# Changing a nanobody's interface with a bacterial glutaredoxin

The target is a bacterial glutaredoxin: MQVLSYGTSWCAQTQLLRRLLDRLGVPYRYVDLETHPEVHPTLRFLTGGRLSHPVVYVGGEVLVEPTPAELERALWRRGYLWW

The starting binder is a nanobody, numbered sequentially along its chain: QVQLQESGGGLVQAGGSLRLSCAASGNILDAVLMGWYRQAPGKERELVASIFLFGSARYADSVKGRFTISRDNAKNTVYLQMNSLKPEDTAVYYCAAARKFRGRIPSSNEKAYDYWGQGTQVTVSS

Computed backbone of the complex, before any changes:
């Protein structure tokens, strides 16, 4: 299962979520929206037509502007934080 | 130096309740994983419950429905509310913490935790 983090280097929310993924030991790929304009159409589709960010894809689930608590819960639900 | 300090242990009659607290100090003020283990005399230490930074929690089958783990991140403190206590719950209870979770080691494994408290005795009389 793959985790993708979409956002920008200047967005504090983007970096907060990346730091949480790092501390939870979850491998992920970061896609910077300023250097990867080719992903904008896909992201607009996933976010209801707007280019909302941060967005985190968690193994089949799309999180639009999640809080850190929402990201943890999704990771837990998808089996990344196992017992 | 990181230190974990348990409190709240003691002697209680079966059917009673206790609440354990574990305060973390030092460089783990925002530990992503905290948990409670227990060790009865002559037995191996076993996981009781674990909790991630934002409240995702799991429990050993023997305590589900009776114990509740929670945490107060502002105080960097984890709690274990123990209800409907049984003599079999008699043990030394240890607090454990990790500043990061290594996804290859399950949260039920002692190796997932880097820091341990000294323990607090819980004795449940029949």
């Amino acid at each position: 299962m793959q985790v993708l983090s979409y956002g920008t280097s200047w967005c504090a929310q983007t970096q907060l979520l990346r730091r949480l993924l790092d501390r939870l030991g979850v491998p992920y790929r970061y896609v910077d929206l300023e250097t990867h304009p080719e992903v904008h159409p896909t992201l607009r589709f996933l976010t209801g037509g707007r280019l909302s960010h941060p967005v985190v894809y968690v193994g089949g689930e799309v999180l639009v502007e999640p809080t850190p608590a929402e990201l943890e819960r999704a990771l837990w639900r998808r089996g990344y934080l196992w017992w | 130096q990181v230190q974990l300090q348990e409190s709240g242990g003691g002697l209680v009659q079966a059917g009673g309740s206790l609440r354990l607290s574990c305060a973390a100090s030092g460089n783990i003020l925002d530990a992503v994983l905290m948990g409670w283990y227990r060790q009865a005399p002559g037995k191996e230490r076993e996981l009781v419950a674990s909790i991630f930074l934002f409240g995702s929690a799991r429990y050993a089958d023997s305590v589900k429905g009776r114990f509740t783990i929670s945490r107060d991140n502002a105080k960097n403190t984890v709690y274990l509310q123990m209800n409907s206590l049984k003599p079999e719950d008699t043990a030394v209870y240890y607090c454990a913490a990790a500043r990061k979770f290594r996804g290859r080691i399950p949260s039920s494994n002692e190796k997932a935790y880097d820091y341990w408290g000294q323990g607090t005795q819980v004795t449940v009389s029949s």

All structures are computed, and every effect reported rests on a prediction of the interface rather than a measurement.

## The loops facing the target's C-terminal tryptophans

The first mutant carries Gly103Ala in CDR3, and its predicted binding is weaker than that of the incumbent, the best design so far. The binder's Gly103 makes a backbone hydrogen bond to target Trp82, whereas alanine only grazes target Gly25 and Trp82. The loop may need glycine's conformational freedom here, so the starting design stays.

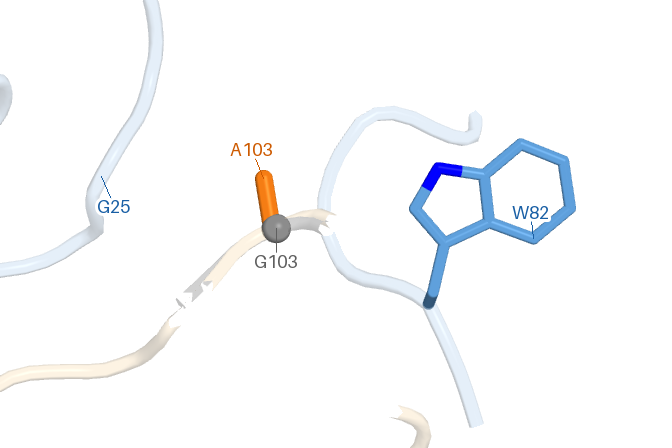
Gly103Ala beside target Gly25 and Trp82, with the old side chain in gray, the new one in orange and target residues in blue. The close-ups each come from a single predicted structure, whose polar contacts are dashed; the text follows the consensus of the predictions, so the two can differ.

The complex formed with Arg58Gly, in CDR2, is likely much tighter than the incumbent's. Arginine lies against target Trp76 and Trp83 and hydrogen-bonds to the backbone of target Leu81, and glycine gives up nearly all of this. In exchange, binder Ser50 packs against target Trp83 and binder Tyr59 gains a backbone hydrogen bond to it. Removing the long side chain probably lets that tryptophan settle against the nanobody. This mutant becomes the incumbent.

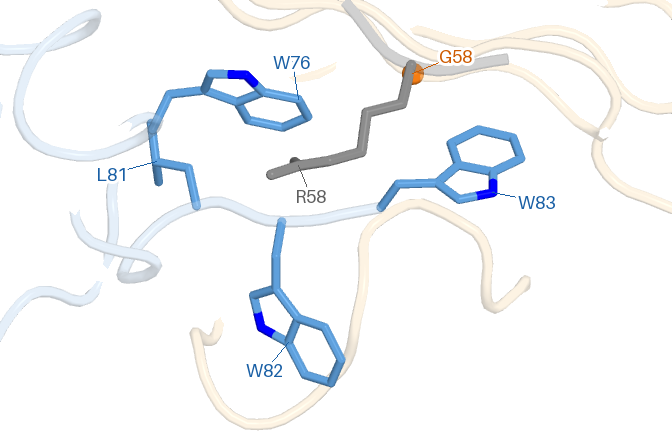
Arg58Gly with target Trp76, Leu81, Trp82 and Trp83.

Together, Tyr59Pro, Arg104His and Ser107His sharply reduce predicted binding. Proline, which has no backbone NH, loses the bond from binder position 59 to target Trp83. His107 rests against target Trp82 without serine's hydrogen bonds, and His104 loses an already marginal contact. The lost bonds are plausible causes, though their effects cannot be separated.

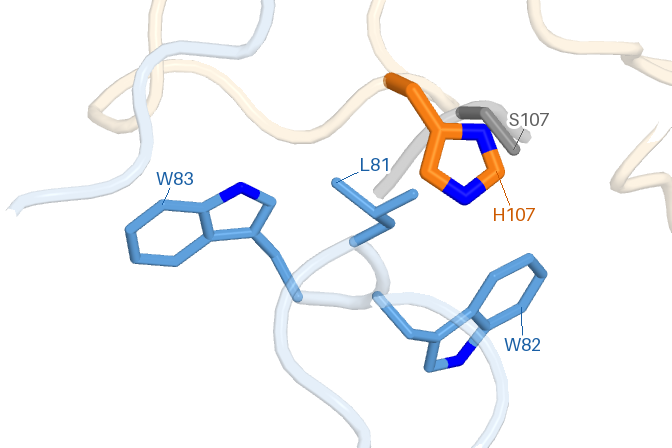
Ser107His with target Leu81, Trp82 and Trp83.

With Asp30Ser, Ser56Asp and Gly58Arg, expected binding deteriorates greatly. The mutant cannot be placed reliably on the target, so its contacts are unknown. In the incumbent, binder Ser56 hydrogen-bonds to target Glu72, and an aspartate there could repel that carboxylate. The returning arginine also undoes the earlier change.

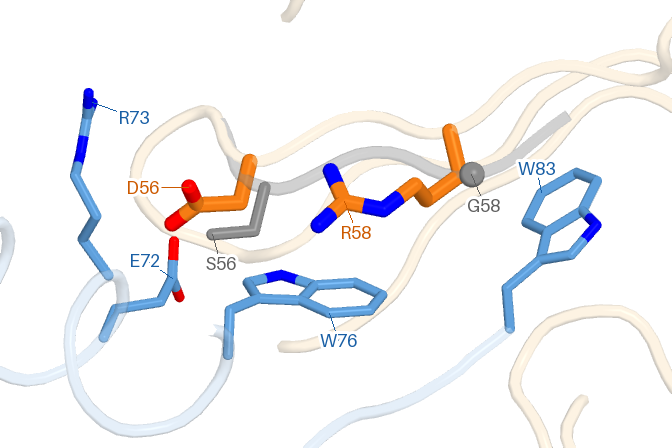
Ser56Asp and Gly58Arg with target Glu72, Arg73, Trp76 and Trp83.

## The target's helical face and its margins

Next comes Arg99Leu, whose predicted binding is on par with the incumbent's. Both residues merely brush target Arg23, suggesting that charge matters little at this peripheral CDR3 position. The incumbent keeps its arginine.

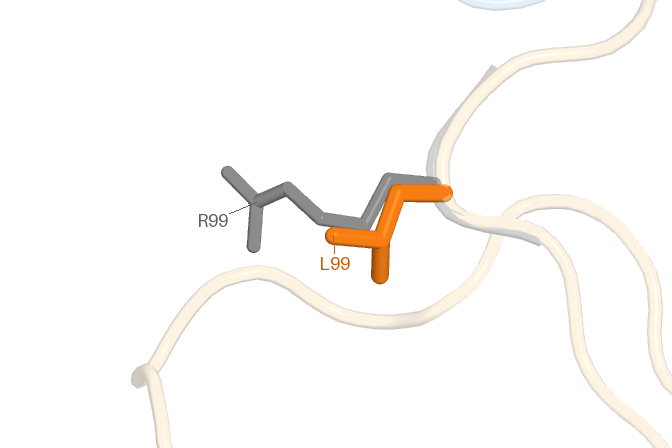
Arg99Leu, with no target residue close enough to draw.

The complex bearing Phe52Tyr, Ser56His and Ser108Arg is likely looser than the incumbent's. Binder Tyr52 keeps phenylalanine's contacts with target Leu24, Glu72, Trp76 and Leu81, but brings a hydroxyl into a largely nonpolar patch. His56 retains the backbone bond to target Glu72 and loses the side-chain one. Arg108 adds a bond to the backbone of target Trp83, while binder Ser50 and Tyr59 lose their hold on that residue. The new contacts apparently fail to repay the losses.

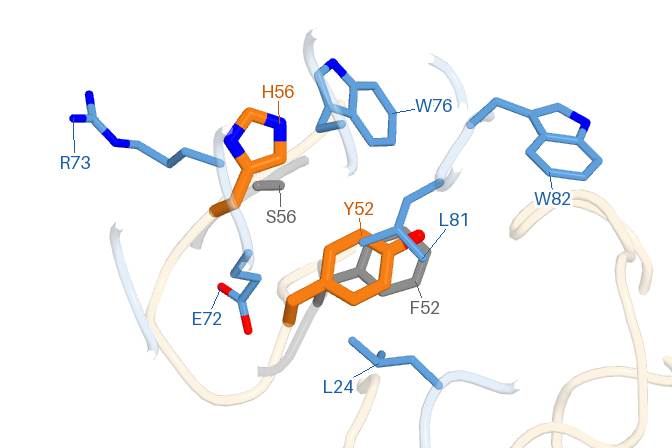
Phe52Tyr and Ser56His with target Leu24, Glu72, Arg73, Trp76, Leu81 and Trp82.

In combination, Phe54Trp, Gly103Val and Ser108Gly greatly reduce modelled binding. No dependable pose emerges. Tryptophan may be too large for the site that binder Phe54 fills among target Leu20, Pro68, Ala69 and Glu72. Equally, valine may strain a position where even alanine is unfavorable, and Gly108 has no side chain to lay against target Trp83.

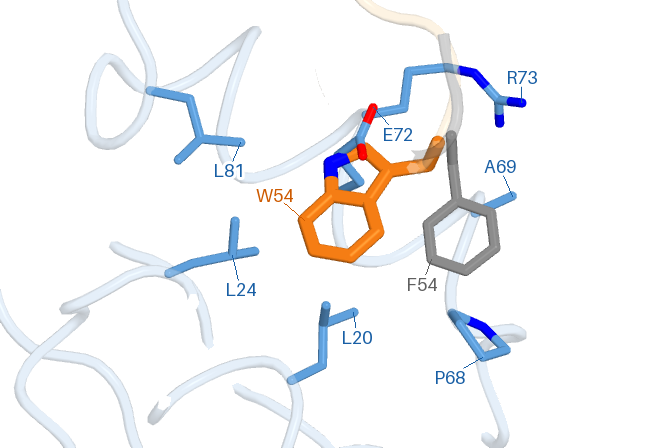
Phe54Trp laid onto the incumbent's pose, with target residues including Leu20, Pro68, Ala69 and Glu72.

For Val32Ile, Gly103Arg and Pro106Leu, predicted binding falls far below the incumbent's. Binder Ile32 touches target Arg23 and Leu24 just as valine does. Arg103 reaches target Gly25, Val26 and Trp82 and bonds to the backbone of target Tyr80, but Leu106 loses proline's packing on target Trp82. Binder Ser50 and Tyr59 again let go of target Trp83, so a reshaped CDR3 may disturb the seating of both tryptophans.

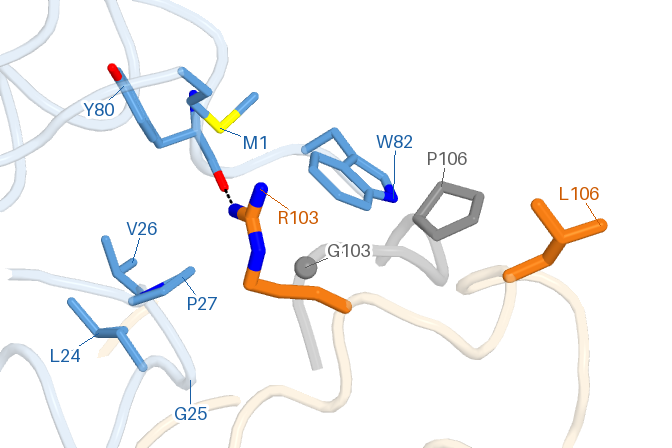
Gly103Arg and Pro106Leu with target residues including Gly25, Val26, Tyr80 and Trp82.

The next mutant combines Ala31Leu, Phe52Tyr and Arg99Thr, and is predicted to bind more weakly than the incumbent. Binder positions 31 and 99 remain at the fringe of target Arg23, and Tyr52 keeps the same partners. Elsewhere, binder Phe101 loses contact with target Gly25 and Leu81, while binder Leu29 gains a backbone bond to target Arg23. Both mutants containing Tyr52 fare worse, which casts suspicion on its hydroxyl without isolating it.

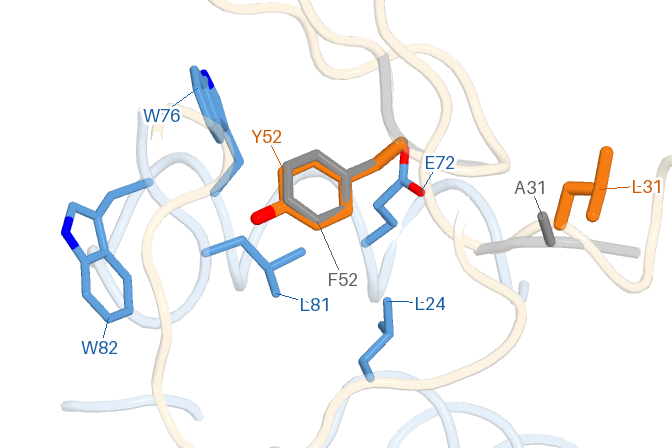
Phe52Tyr and Ala31Leu with target Leu24, Glu72, Trp76, Leu81 and Trp82.

With Ser56Thr alone, the complex is likely about as tight as the incumbent's. Threonine preserves the backbone and side-chain hydrogen bonds to target Glu72 and the contact with target Trp76. Its extra packing against the glutamate brings no evident benefit, so serine stays.

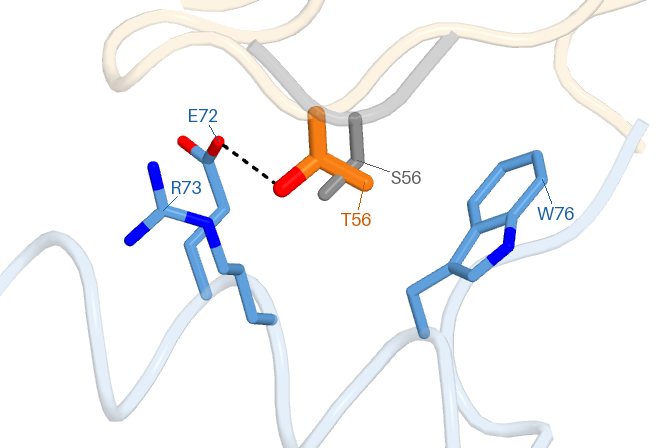
Ser56Thr with target Glu72, Arg73 and Trp76.

In this binder, Phe101Tyr does not appreciably alter predicted binding. Tyrosine keeps the backbone bonds to target Arg23 and Gly25 and the packing on target Leu24 and Leu81, losing only the contact with target Trp82. That contact seems dispensable, and the incumbent stands.

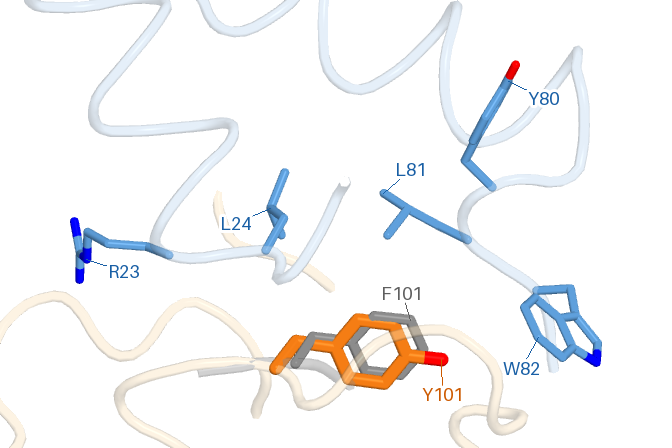
Phe101Tyr with target Arg23, Leu24, Tyr80, Leu81 and Trp82.

With Ala31Lys, Phe54Tyr and Phe101Leu, expected binding improves on the incumbent's. Binder Lys31 stays marginal, and Tyr54 keeps phenylalanine's contacts with target Leu20, Pro68, Ala69 and Glu72. The smaller Leu101 still holds target Arg23 and Leu24 but releases Gly25, Leu81 and Trp82. Meanwhile binder Arg104 packs against target Pro27 and Trp82, and binder Leu29 makes a backbone bond to target Arg23. The loops may fit better overall, although no single change can take the credit. All three are carried forward in the new incumbent.

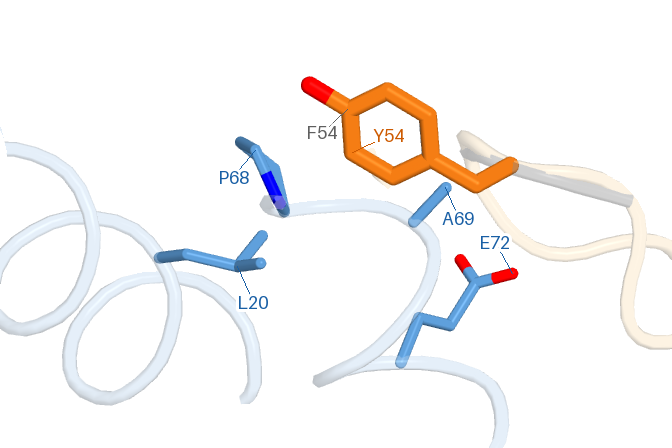
Phe54Tyr with target Leu20, Pro68, Ala69 and Glu72.

## The CDR2 strand and its neighbors

The mutant with Gly58Thr, Tyr59Val and Ile105Phe has far weaker predicted binding than the incumbent. Binder Thr58 touches target Trp83, but Val59 lacks the backbone bond to it and Ser50 no longer packs there. Phe105, like isoleucine, hardly reaches target Trp82, and binder Arg104 loses its packing. Even a modest side chain at position 58 may displace the terminal tryptophan.

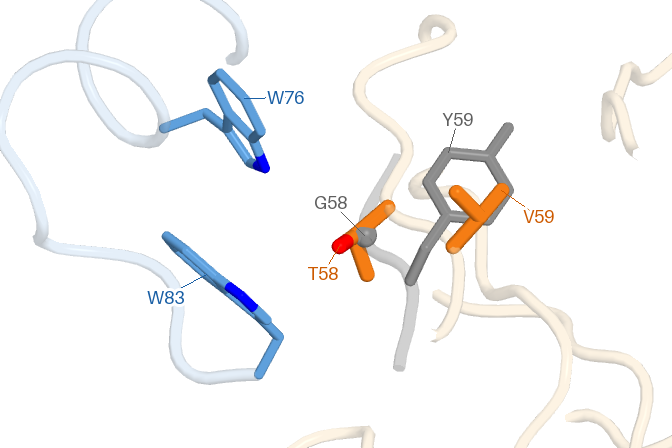
Gly58Thr and Tyr59Val with target Trp76 and Trp83.

The complex carrying Ala57Thr is likely little different from the incumbent's. Either residue only skims target Trp76, so the added hydroxyl presumably has no partner on the target. Alanine is retained.

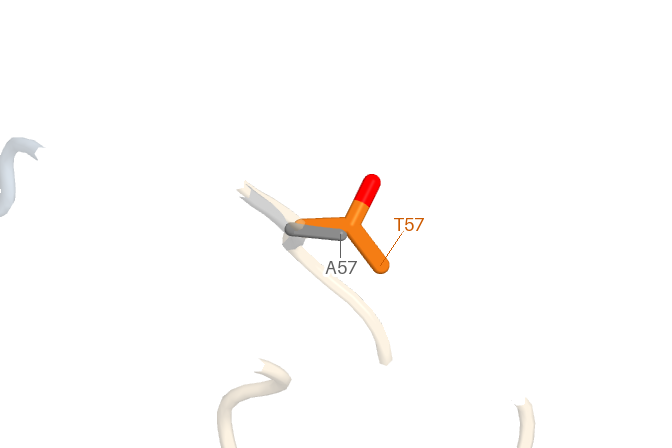
Ala57Thr, with no target residue near enough to draw.

Combining Tyr54Phe, Gly58Arg and Leu101Phe reduces predicted binding severely. Binder Phe54 keeps the same partners, Phe101 recovers its wider contacts, and Asp30 gains a salt bridge to target Arg23. However, Arg58 again lies against target Trp76 and Trp83, the bond from binder Tyr59 disappears, and binder Arg104 loses its packing. The earlier single change at position 58 makes that arginine the leading suspect.

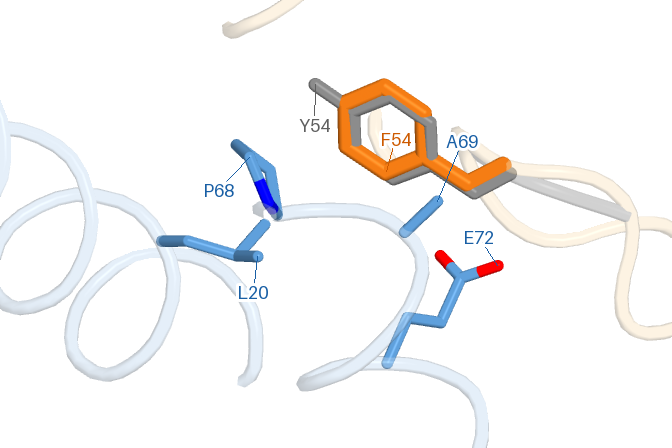
Tyr54Phe with target Leu20, Pro68, Ala69 and Glu72.

For Gly58Phe, Gly103Gln and Pro106Met, modelled binding deteriorates greatly. Binder Phe58 packs against target Trp76 and Trp83, yet the bond from binder Tyr59 is lost. Gln103 contacts target Gly25 and Pro27, where this incumbent's glycine only brushes target Leu24 and Gly25. Met106 keeps little of proline's contact with target Trp82. Filling the glycine positions probably costs more than the added packing returns, and the incumbent stays.

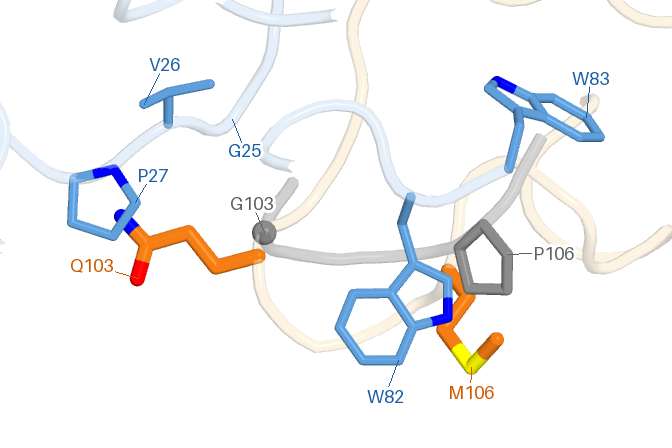
Gly103Gln and Pro106Met with target Gly25, Val26, Pro27, Trp82 and Trp83.

## The interface as a whole

The best design carries Ala31Lys, Phe54Tyr, Arg58Gly and Phe101Leu. Its interface is modelled with confidence, and its predicted binding is far stronger than that of the starting nanobody.

Its sequence is: QVQLQESGGGLVQAGGSLRLSCAASGNILDKVLMGWYRQAPGKERELVASIFLYGSAGYADSVKGRFTISRDNAKNTVYLQMNSLKPEDTAVYYCAAARKLRGRIPSSNEKAYDYWGQGTQVTVSS

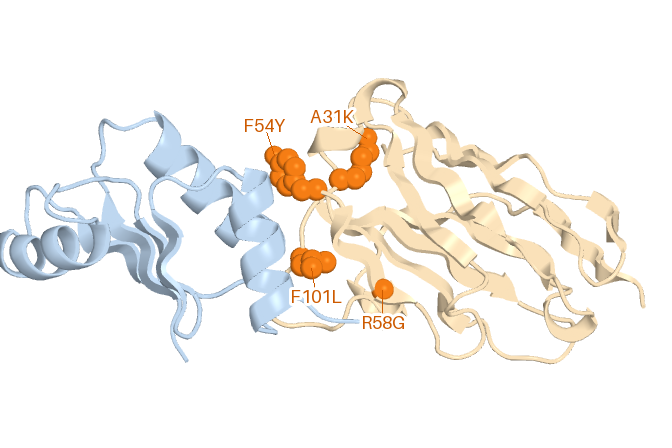
The final complex, with the target in pale blue, the binder in pale orange and side chains that differ from the start as orange spheres.

Above all, the predictions favor leaving room for target Trp83. Glycine at binder position 58 appears to let that ring meet binder Leu47, Ser50 and Ser108, with a backbone bond from Tyr59. Beside it, target Trp82 is held by binder Arg104, Pro106 and Ser107, and glycine is the preferred residue at binder position 103.

On the helices, the predictions favor phenylalanine at binder position 52, tyrosine or phenylalanine at 54, and serine or threonine at 56, with the backbone of residues 53 to 56 bonding to target Glu72. Binder position 101 accepts leucine or an aromatic ring, packing against target Leu24 while its backbone bonds to target Arg23. Binder positions 57 and 99 tolerate the changes tried singly.

The predictions disfavor side chains at binder positions 58 and 103, even when they add contacts. On weaker evidence, drawn only from combined changes, they also argue against tyrosine at 52, tryptophan at 54, aspartate or histidine at 56, and replacing Tyr59, Pro106 or Ser107.